# Fitting an antibody to a Pseudomonas DUF3077 protein

The surface covered by the binder consists of two helical stretches and the short loop between them, with nonpolar side chains lying among polar and charged ones. It belongs to a DUF3077 domain-containing protein from Pseudomonas. The binder is an antibody Fv, made of heavy and light variable domains.

Target sequence: MNAHVKLNAAIATTTETCAFLMLPGGGHLLETKDACEMKTSLEVASSLAEGVRLFAQRLADDINDGGFVHLDEMKALSFCAEAAAAITTSVSRSIPEPDNAAD

Starting design: VH: QVQLVESGGGVVQPGRSLRLSCAASGFTFSSHGMHWVRQAPGKGLEWVAVMSGSGDRTDYVDSVKGRFTISRDNSKNTLYLQMNRLRAEDTAVYYCARYAFIIILGPGSVSYPSTVVWGQGTTVTVSS VL: DIQMTQSPSSLSASVGDRVTITCRASQGIDNFLGWYQQKPGKAPKRLIYAASSLDSGVPSRFSGSGSGTEFTLTISSVQPEDFVTYYCLQLVSRPFTFGGGTKVEIK

In silico complex, binder last:
């Protein structure tokens, strides 16, 4: 039996669910949907990560120039970072480990 | 090496004025907003005023608006607080302060190992 | 505004003692609390950030705990250089506030 098991074998192109935003009593408040387009999911995660970077820089600059820290702004920043990580994980879970394709 | 040194405190009667100074060294003074904060005897810290690095933005706690004026001279690395029409409730130790706020981004996380640089404080006592 | 209540205002200890200092916040501040050490005539030195994270170069005898409104600094075995003043400080969305300080004195 040859080793190139049908070149047209389906390649995973959709995401798996990933829970995030841990609750104090355990469990998570949110989860990413399964079966999302991988490319689109990564584009969203990339946009969120860049947004986090930009907002963090502006917020730090403003506070150091005499602004005030607002706890809810910090929580929102953390939420976006966590969401971007969850989306990235949802894509990673859909990708087979290097050695699990064929022996 | 960052230092803030306040001066100008004293004992005064109600209705009088004082001007506090804060001499800054060890950092680029003109690049930082500067704060005045005070602590009345037995009470918590109260923010009083802020001025941006360029001096174009200021804000005050409501209880001092119209009586206190924050100013700075970036050529002398000095922050000022002009306190007019002083009241007994203005009695406090007055500190100048600079934030050093830092945001660190990790995978899926944000942390804020931030600090503040303090002066030693100058005491203002308003009594008859 | 967020008020920080630090206790005790002073305490006496012998070298090797376990020392515990507390701060209470008037409202929730999550883990946005630092512990600082200040020797007379010196700038404050950060010991603990984010309530429980030990700063670089700080001896392991220092530890922090708590979140929300109640926080504790512990020195597991006080050393001669530790007989100085300690402050908690919150750096949340209102003007920063700190506790009144705790002077640790040699017995």
């Amino acid at each position: 039996m040859n080793a190139h098991v049908k070149l047209n074998a389906a390649i995973a192109t959709t995401t798996e669910t990933c829970a995030f935003l841990m609750l104090p009593g355990g469990g998570h408040l949110l989860e990413t949907k399964d079966a999302c387009e991988m490319k689109t999911s990564l584009e969203v995660a990339s946009s969120l990560a860049e947004g986090v970077r930009l907002f963090a820089q502006r917020l730090a600059d403003d506070i150091n120039d005499g602004g005030f820290v607002h706890l809810d702004e910090m929580k929102a920043l953390s939420f976006c970072a966590e969401a971007a990580a969850a989306i990235t994980t949802s894509v990673s879970r859909s990708i087979p480990e290097p050695d699990n394709a064929a022996d | 090496q960052v230092q803030l040194v306040e001066s100008g405190g004293g004992v005064v009667q109600p209705g009088r004025s004082l001007r506090l100074s804060c001499a800054a060294s060890g950092f680029t003074f003109s690049s930082h907003g500067m704060h005045w904060v005070r602590q009345a005897p037995g009470k918590g810290l109260e923010w009083v005023a802020v001025m941006s690095g360029s001096g174009d933005r200021t804000d005050y706690v409501d209880s001092v608006k119209g009586r206190f004026t924050i100013s700075r001279d970036n050529s002398k690395n000095t922050l000022y607080l002009q306190m007019n029409r002083l009241r007994a409730e203005d009695t406090a130790v007055y500190y100048c302060a600079r934030y050093a706020f830092i945001i660190i981004l990790g995978p899926g996380s944000v942390s804020y190992p931030s600090t503040v640089v303090w002066g030693q404080g100058t005491t203002v006592t308003v009594s008859s | 505004d967020i008020q920080m209540t630090q206790s005790p205002s002073s305490l006496s200890a012998s070298v090797g003692d376990r020392v515990t200092i507390t701060c209470r916040a008037s409202q929730g501040i999550d883990n946005f609390l630092g512990w600082y050490q200040q020797k007379p005539g010196k700038a404050p030195k950060r010991l603990i950030y984010a309530a429980s994270s030990l700063d670089s170069g700080v001896p392991s005898r220092f530890s922090g705990s708590g979140s929300g409104t109640e926080f504790t600094l512990t020195i597991s075995s006080v050393q001669p250089e530790d007989f100085v003043t300690y402050y908690c400080l919150q750096l949340v969305s209102r003007p920063f506030t700190f506790g009144g300080g705790t002077k640790v004195e040699i017995k």

All structures and outcomes here come from computational prediction and assessment of the interface, not from measurement. Residues are numbered sequentially along each chain rather than by an antibody convention. Each candidate is made from, and compared with, the best design so far, called the working design.

## 1. Heavy P113F

Heavy Pro113, in CDR-H3, becomes phenylalanine. The proline's contacts are unknown, because the starting design cannot be placed reliably on the target.

The candidate is a far better predicted binder and becomes the working design. Phe113 makes no consistent contact with the target, so the benefit is probably indirect. Proline restricts the backbone, and replacing it may let the long loop take a more suitable shape.

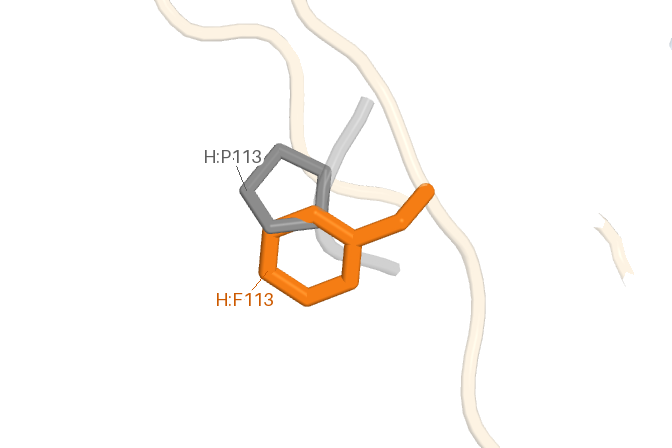
Heavy P113F, with the old side chain gray and the new one orange; target residues, blue in close-ups, are too distant to appear here. Throughout, dashed lines are the polar contacts of just the one model drawn; the text goes by what most predictions agree on, which may be fewer bonds.

## 2. Heavy Y99F and light F32S

Heavy Tyr99 in CDR-H3, which rests against target Ile63, loses its hydroxyl. Light Phe32 in CDR-L1, which lies against target Val69 and Leu71, shrinks to serine.

The predicted effect is strongly negative, and neither change is kept. The antibody no longer has a dependable placement. Losing a ring from a nonpolar patch is a plausible cause, but the missing hydroxyl may also matter.

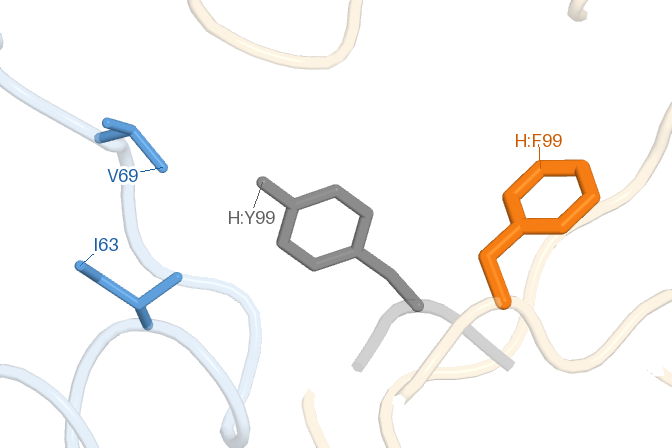
Heavy Y99F laid onto the earlier design's pose, with target Ile63 and Val69.

## 3. Light I29D

Aspartate replaces light Ile29, a CDR-L1 residue that only grazes target Leu71.

This candidate is expected to be a much weaker binder and is set aside. Asp29 has no lasting target contact. Heavy Ile103 gains contact with target Leu59, and light Asp30 hydrogen-bonds to the target's Leu71 backbone, while heavy Phe101 leaves target Ala60 and light Val92 loosens from target Val69. The isoleucine may support its own loop from within, where a charge would be poorly tolerated.

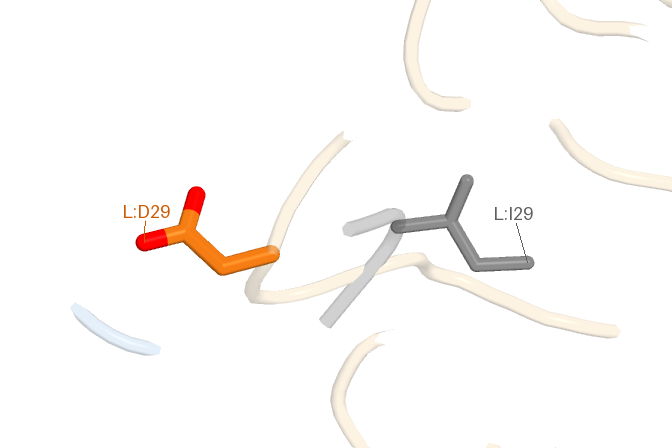
Light I29D, with the old binder laid onto the new pose and no target residue near enough to draw.

## 4. Heavy V50N and heavy L105E

Heavy Val50 in CDR-H2, which brushes target Gly66, becomes asparagine. Heavy Leu105 in CDR-H3, which sits against Val52, Arg53 and Ala56 on a target helix, becomes glutamate.

The result is a far poorer predicted binder, and both changes are dropped. No trustworthy pose emerges. Although glutamate could in principle pair with target Arg53, this patch probably prefers a nonpolar partner. The asparagine may share the blame.

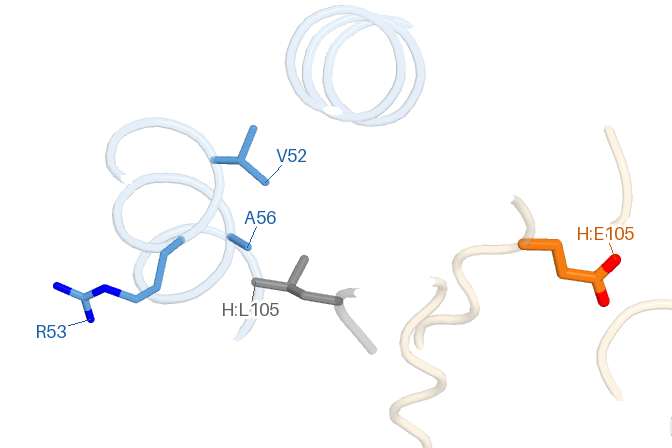
Heavy L105E laid onto the earlier design's pose, with target Val52, Arg53 and Ala56.

## 5. Heavy Y99L

Heavy Tyr99, in contact with target Ile63, is exchanged for leucine.

The predicted effect is large and negative, so tyrosine stays. The complex can no longer be modelled with confidence. Nonpolar character alone seems insufficient here, and tyrosine's reach, flat ring or hydroxyl may be needed.

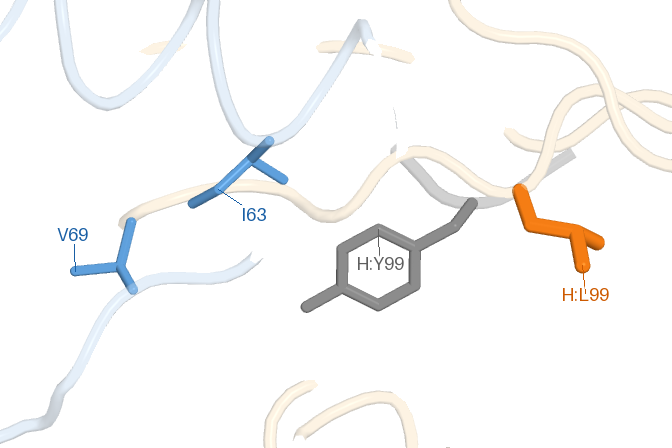
Heavy Y99L beside target Ile63 and Val69.

## 6. Heavy A100E

Heavy Ala100 in CDR-H3, which makes only glancing contact with target Asn64, becomes glutamate.

The candidate is expected to be a stronger binder, and A100E joins P113F in the working design. Glu100 touches Asn64 just as lightly, so the contacts do not explain the gain. A polar side chain may simply suit these surroundings.

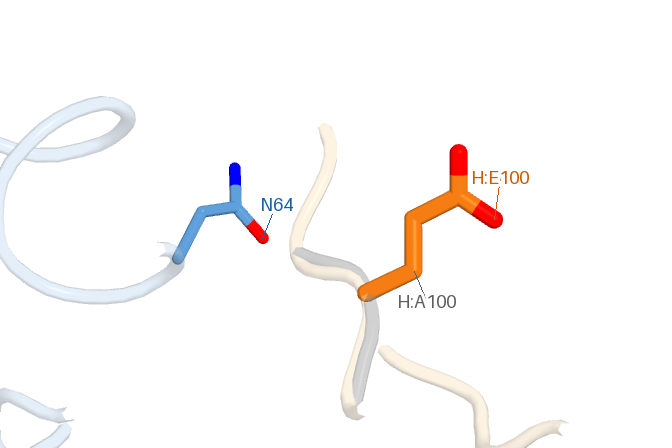
Heavy A100E near target Asn64.

## 7. Heavy S109Q and heavy Y112L

In CDR-H3, heavy Ser109, which skims target Ala81, becomes glutamine. Heavy Tyr112, which leans on target Met74, becomes leucine.

This is a much poorer predicted binder, and the working design stands. Gln109 still skims Ala81, while Leu112 shifts to target Val69. Heavy Ile103 picks up target Leu59 and Met74, and light Phe32 also reaches Met74. However, heavy Tyr99 loses target Ile63, and heavy Phe101 loses target Ala60 and Val69. Removing the ring may unsettle the neighboring aromatics, though neither change is tested alone.

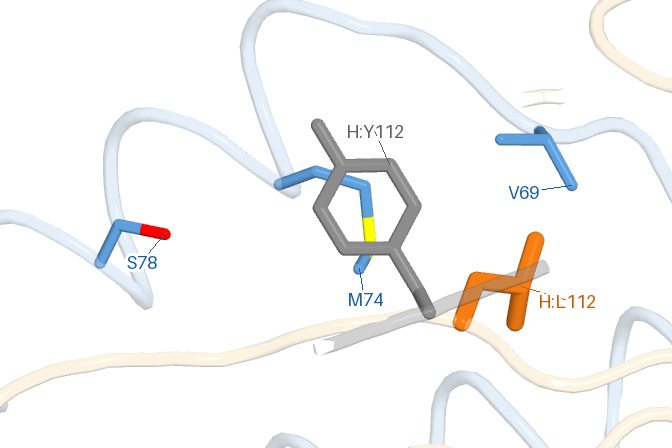
Heavy Y112L with target Val69, Met74 and Ser78.

## 8. Heavy S31A

Alanine replaces heavy Ser31 of CDR-H1, which is just within reach of target Asp65.

The predicted effect is about neutral, and serine is retained. Alanine keeps the same faint contact, suggesting that the hydroxyl contributes little.

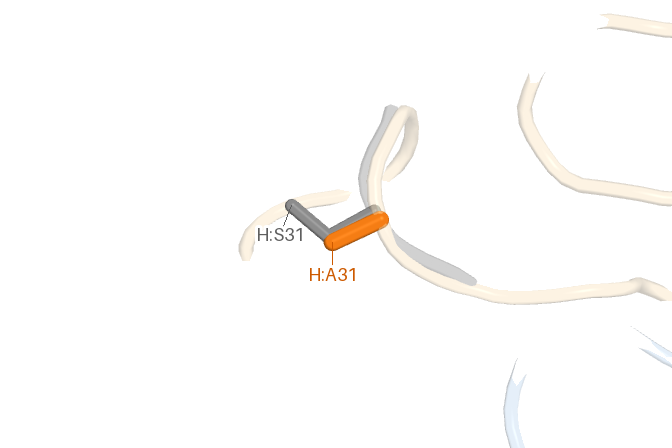
Heavy S31A, with no target residue close enough to show.

## 9. Heavy G53S

Heavy Gly53 in CDR-H2, whose backbone hydrogen-bonds to target Asp65, becomes serine.

The candidate is a comparable predicted binder and is not carried forward. Ser53 keeps the backbone bond and adds a side-chain bond to Asp65, and the backbone of heavy Gly33 now bonds to that residue too. Such bonds may only repay the cost of taking polar groups out of water.

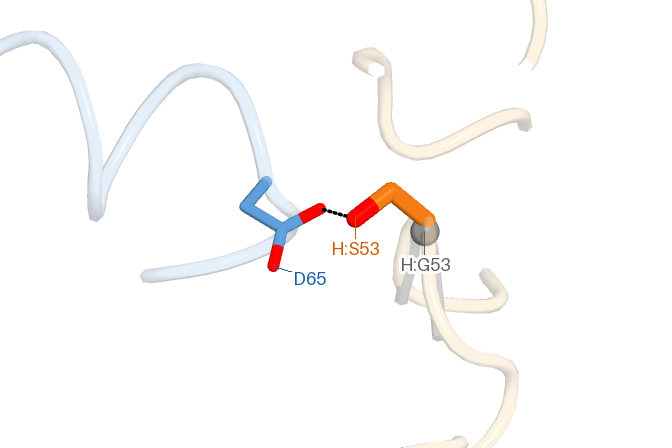
Heavy G53S next to target Asp65.

## 10. Heavy D59N

Heavy Asp59 in CDR-H2, in marginal contact with target Phe68, becomes its uncharged counterpart, asparagine.

The candidate is expected to bind about equally well, so aspartate remains. Asn59 meets Phe68 just as marginally, and the charge appears to matter little.

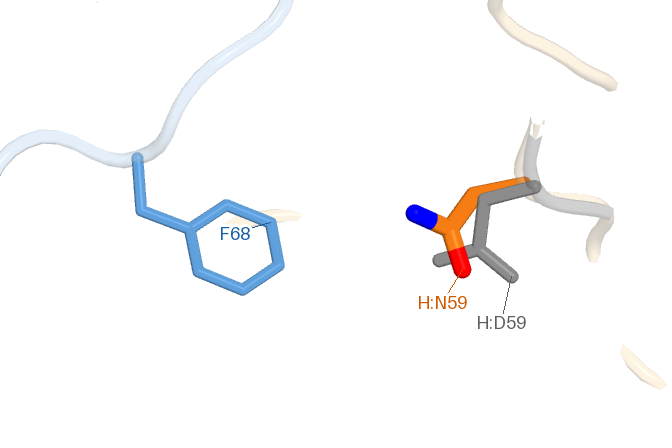
Heavy D59N near target Phe68.

## 11. Heavy F101L

Leucine replaces heavy Phe101 in CDR-H3. The ring nestles among target Ala60, Ile63, Val69 and Met74, while the backbone hydrogen-bonds to target Asn64.

This candidate is expected to be a weaker binder, and phenylalanine stays. Leu101 preserves the backbone bond but packs only against Ile63. Elsewhere, heavy Glu100 settles against target Asn64, heavy Ile103 reaches target Met74, and light Val92 forms a backbone hydrogen bond with target Val69. These gains apparently cannot replace a ring that spans both helices and the loop.

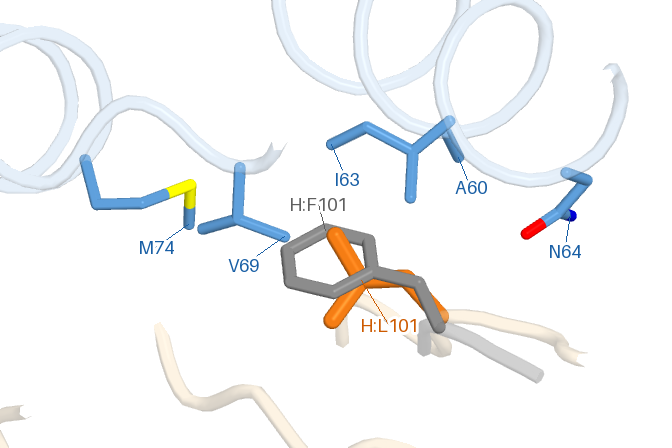
Heavy F101L among target Ala60, Ile63, Asn64, Val69 and Met74.

## 12. Light F32W

Light Phe32, lying against target Val69 and Leu71, is enlarged to tryptophan.

The predicted effect is strongly negative, and the change is discarded. Trp32 keeps those contacts and extends to target Met74. Meanwhile heavy Phe101 loses Val69 and Met74, and heavy Tyr112 also loses Met74. The larger ring probably crowds the heavy chain off a shared patch.

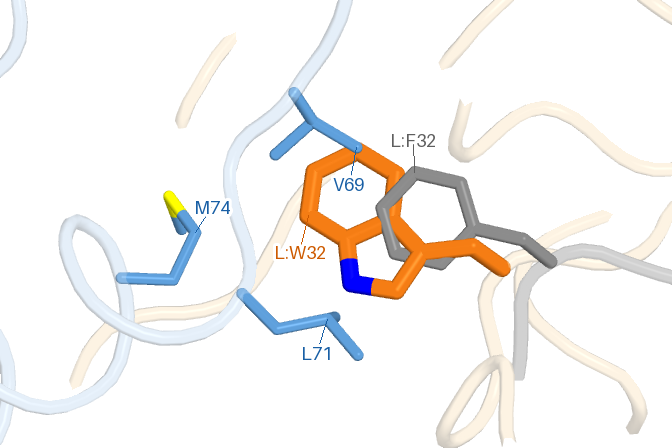
Light F32W with target Val69, Leu71 and Met74.

## 13. Light R94D

Light Arg94 in CDR-L3 hydrogen-bonds to the backbone of target Gly66 and rests against target Phe68. Aspartate reverses its charge.

The predicted effect is roughly neutral, and arginine is kept. Asp94 holds on to Phe68 but lacks the hydrogen bond, while heavy His32 closes in on target Asn64. Either the bond is worth little or the new packing offsets its loss.

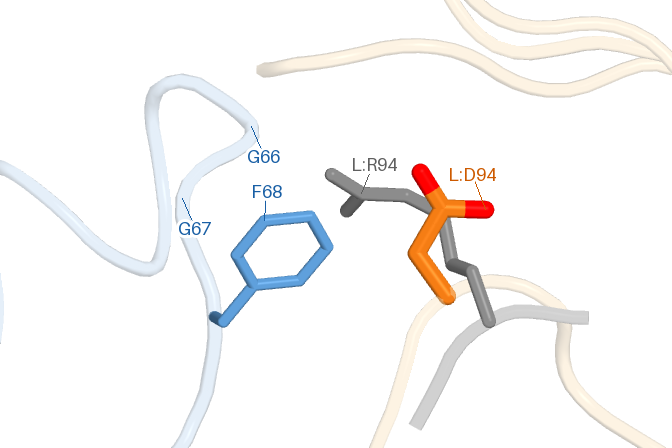
Light R94D beside target Gly66, Gly67 and Phe68.

## 14. Heavy H32Y and heavy L105G

Heavy His32 in CDR-H1, which lightly touches target Asn64 and Asp65, becomes tyrosine. Heavy Leu105, which covers target Val52, Arg53 and Ala56, becomes glycine.

The candidate is a far poorer predicted binder and is left behind. Tyr32 presses against Asn64, but Gly105 has no stable target contact, and heavy Val110 comes away from target Ser78. Glycine probably removes an anchor and loosens the loop. This agrees with candidate 4, although neither isolates heavy position 105.

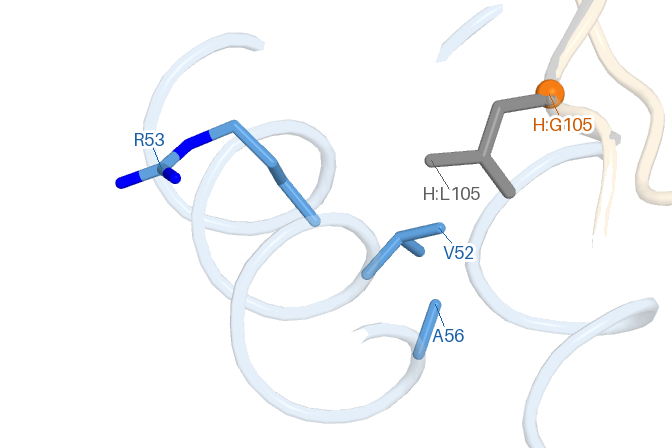
Heavy L105G with target Val52, Arg53 and Ala56.

## 15. Light F32L and light V92T

Light Phe32, against target Val69 and Leu71, becomes leucine. Light Val92 in CDR-L3, which grazes Val69, becomes threonine.

This is a better predicted binder, and both changes enter the working design. Leu32 only brushes Leu71, while Thr92 now packs against it. Heavy Tyr112 also gains target Leu71 and heavy Ile103 gains target Met74, although heavy Phe101 loses target Ala60. A smaller nonpolar residue at light position 32 may leave room that tryptophan denies the heavy chain, but the credit belongs to the pair.

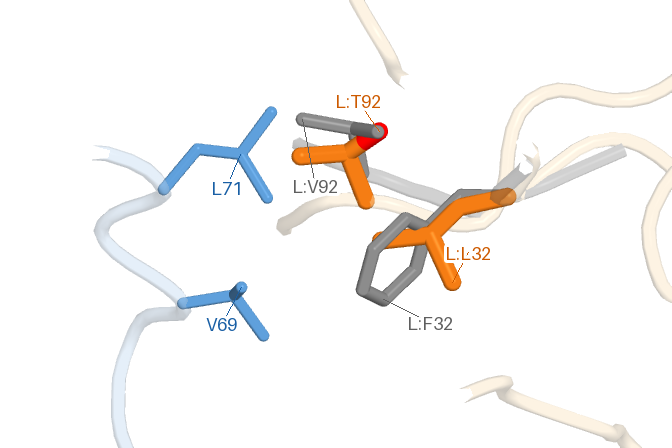
Light F32L and light V92T with target Val69 and Leu71.

## The resulting design

Candidate 15 is the best overall and a far better predicted binder than the start, with a confidently modelled interface. It carries heavy P113F, heavy A100E, light F32L and light V92T.

Final design: VH: QVQLVESGGGVVQPGRSLRLSCAASGFTFSSHGMHWVRQAPGKGLEWVAVMSGSGDRTDYVDSVKGRFTISRDNSKNTLYLQMNRLRAEDTAVYYCARYEFIIILGPGSVSYFSTVVWGQGTTVTVSS VL: DIQMTQSPSSLSASVGDRVTITCRASQGIDNLLGWYQQKPGKAPKRLIYAASSLDSGVPSRFSGSGSGTEFTLTISSVQPEDFVTYYCLQLTSRPFTFGGGTKVEIK

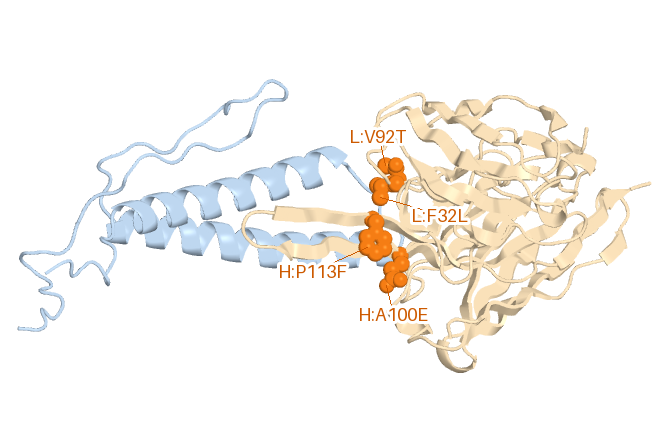
The whole final complex, with the target pale blue, the binder pale orange and side chains that differ from the start as orange spheres.

## What this target wants from a binder

The predictions favor a largely nonpolar CDR-H3 face spread across both helices. Aromatic heavy Tyr99, Phe101 and Tyr112 together cover target Ile63, Val69, Leu71 and Met74. Aliphatic heavy Ile103 and Leu105 follow the helix around target Ala56, while heavy Val110 meets target Leu77 and Ser78. Phenylalanine at heavy 113 and glutamate at heavy 100 are also favored, despite little or no direct contact.

Polar contacts border this core. Heavy Arg57 forms salt bridges with target Asp62 and Asp65, though its importance is untested, and heavy backbone groups bond to target Asn64 and Asp65. Light Ser93 and Arg94 bond to the backbone of the target loop, with position 94 tolerating a charge reversal. Near target Leu71, light Leu32 and Thr92 are favored together.

The predictions argue against leucine at heavy 99 or 101, tryptophan at light 32 and aspartate at light 29. Less certainly, since those changes come in pairs, they discourage removing heavy Leu105 or Tyr112. Extra hydrogen bonds to target Asp65 bring no clear predicted gain, and any new contact should be weighed against the packing it displaces.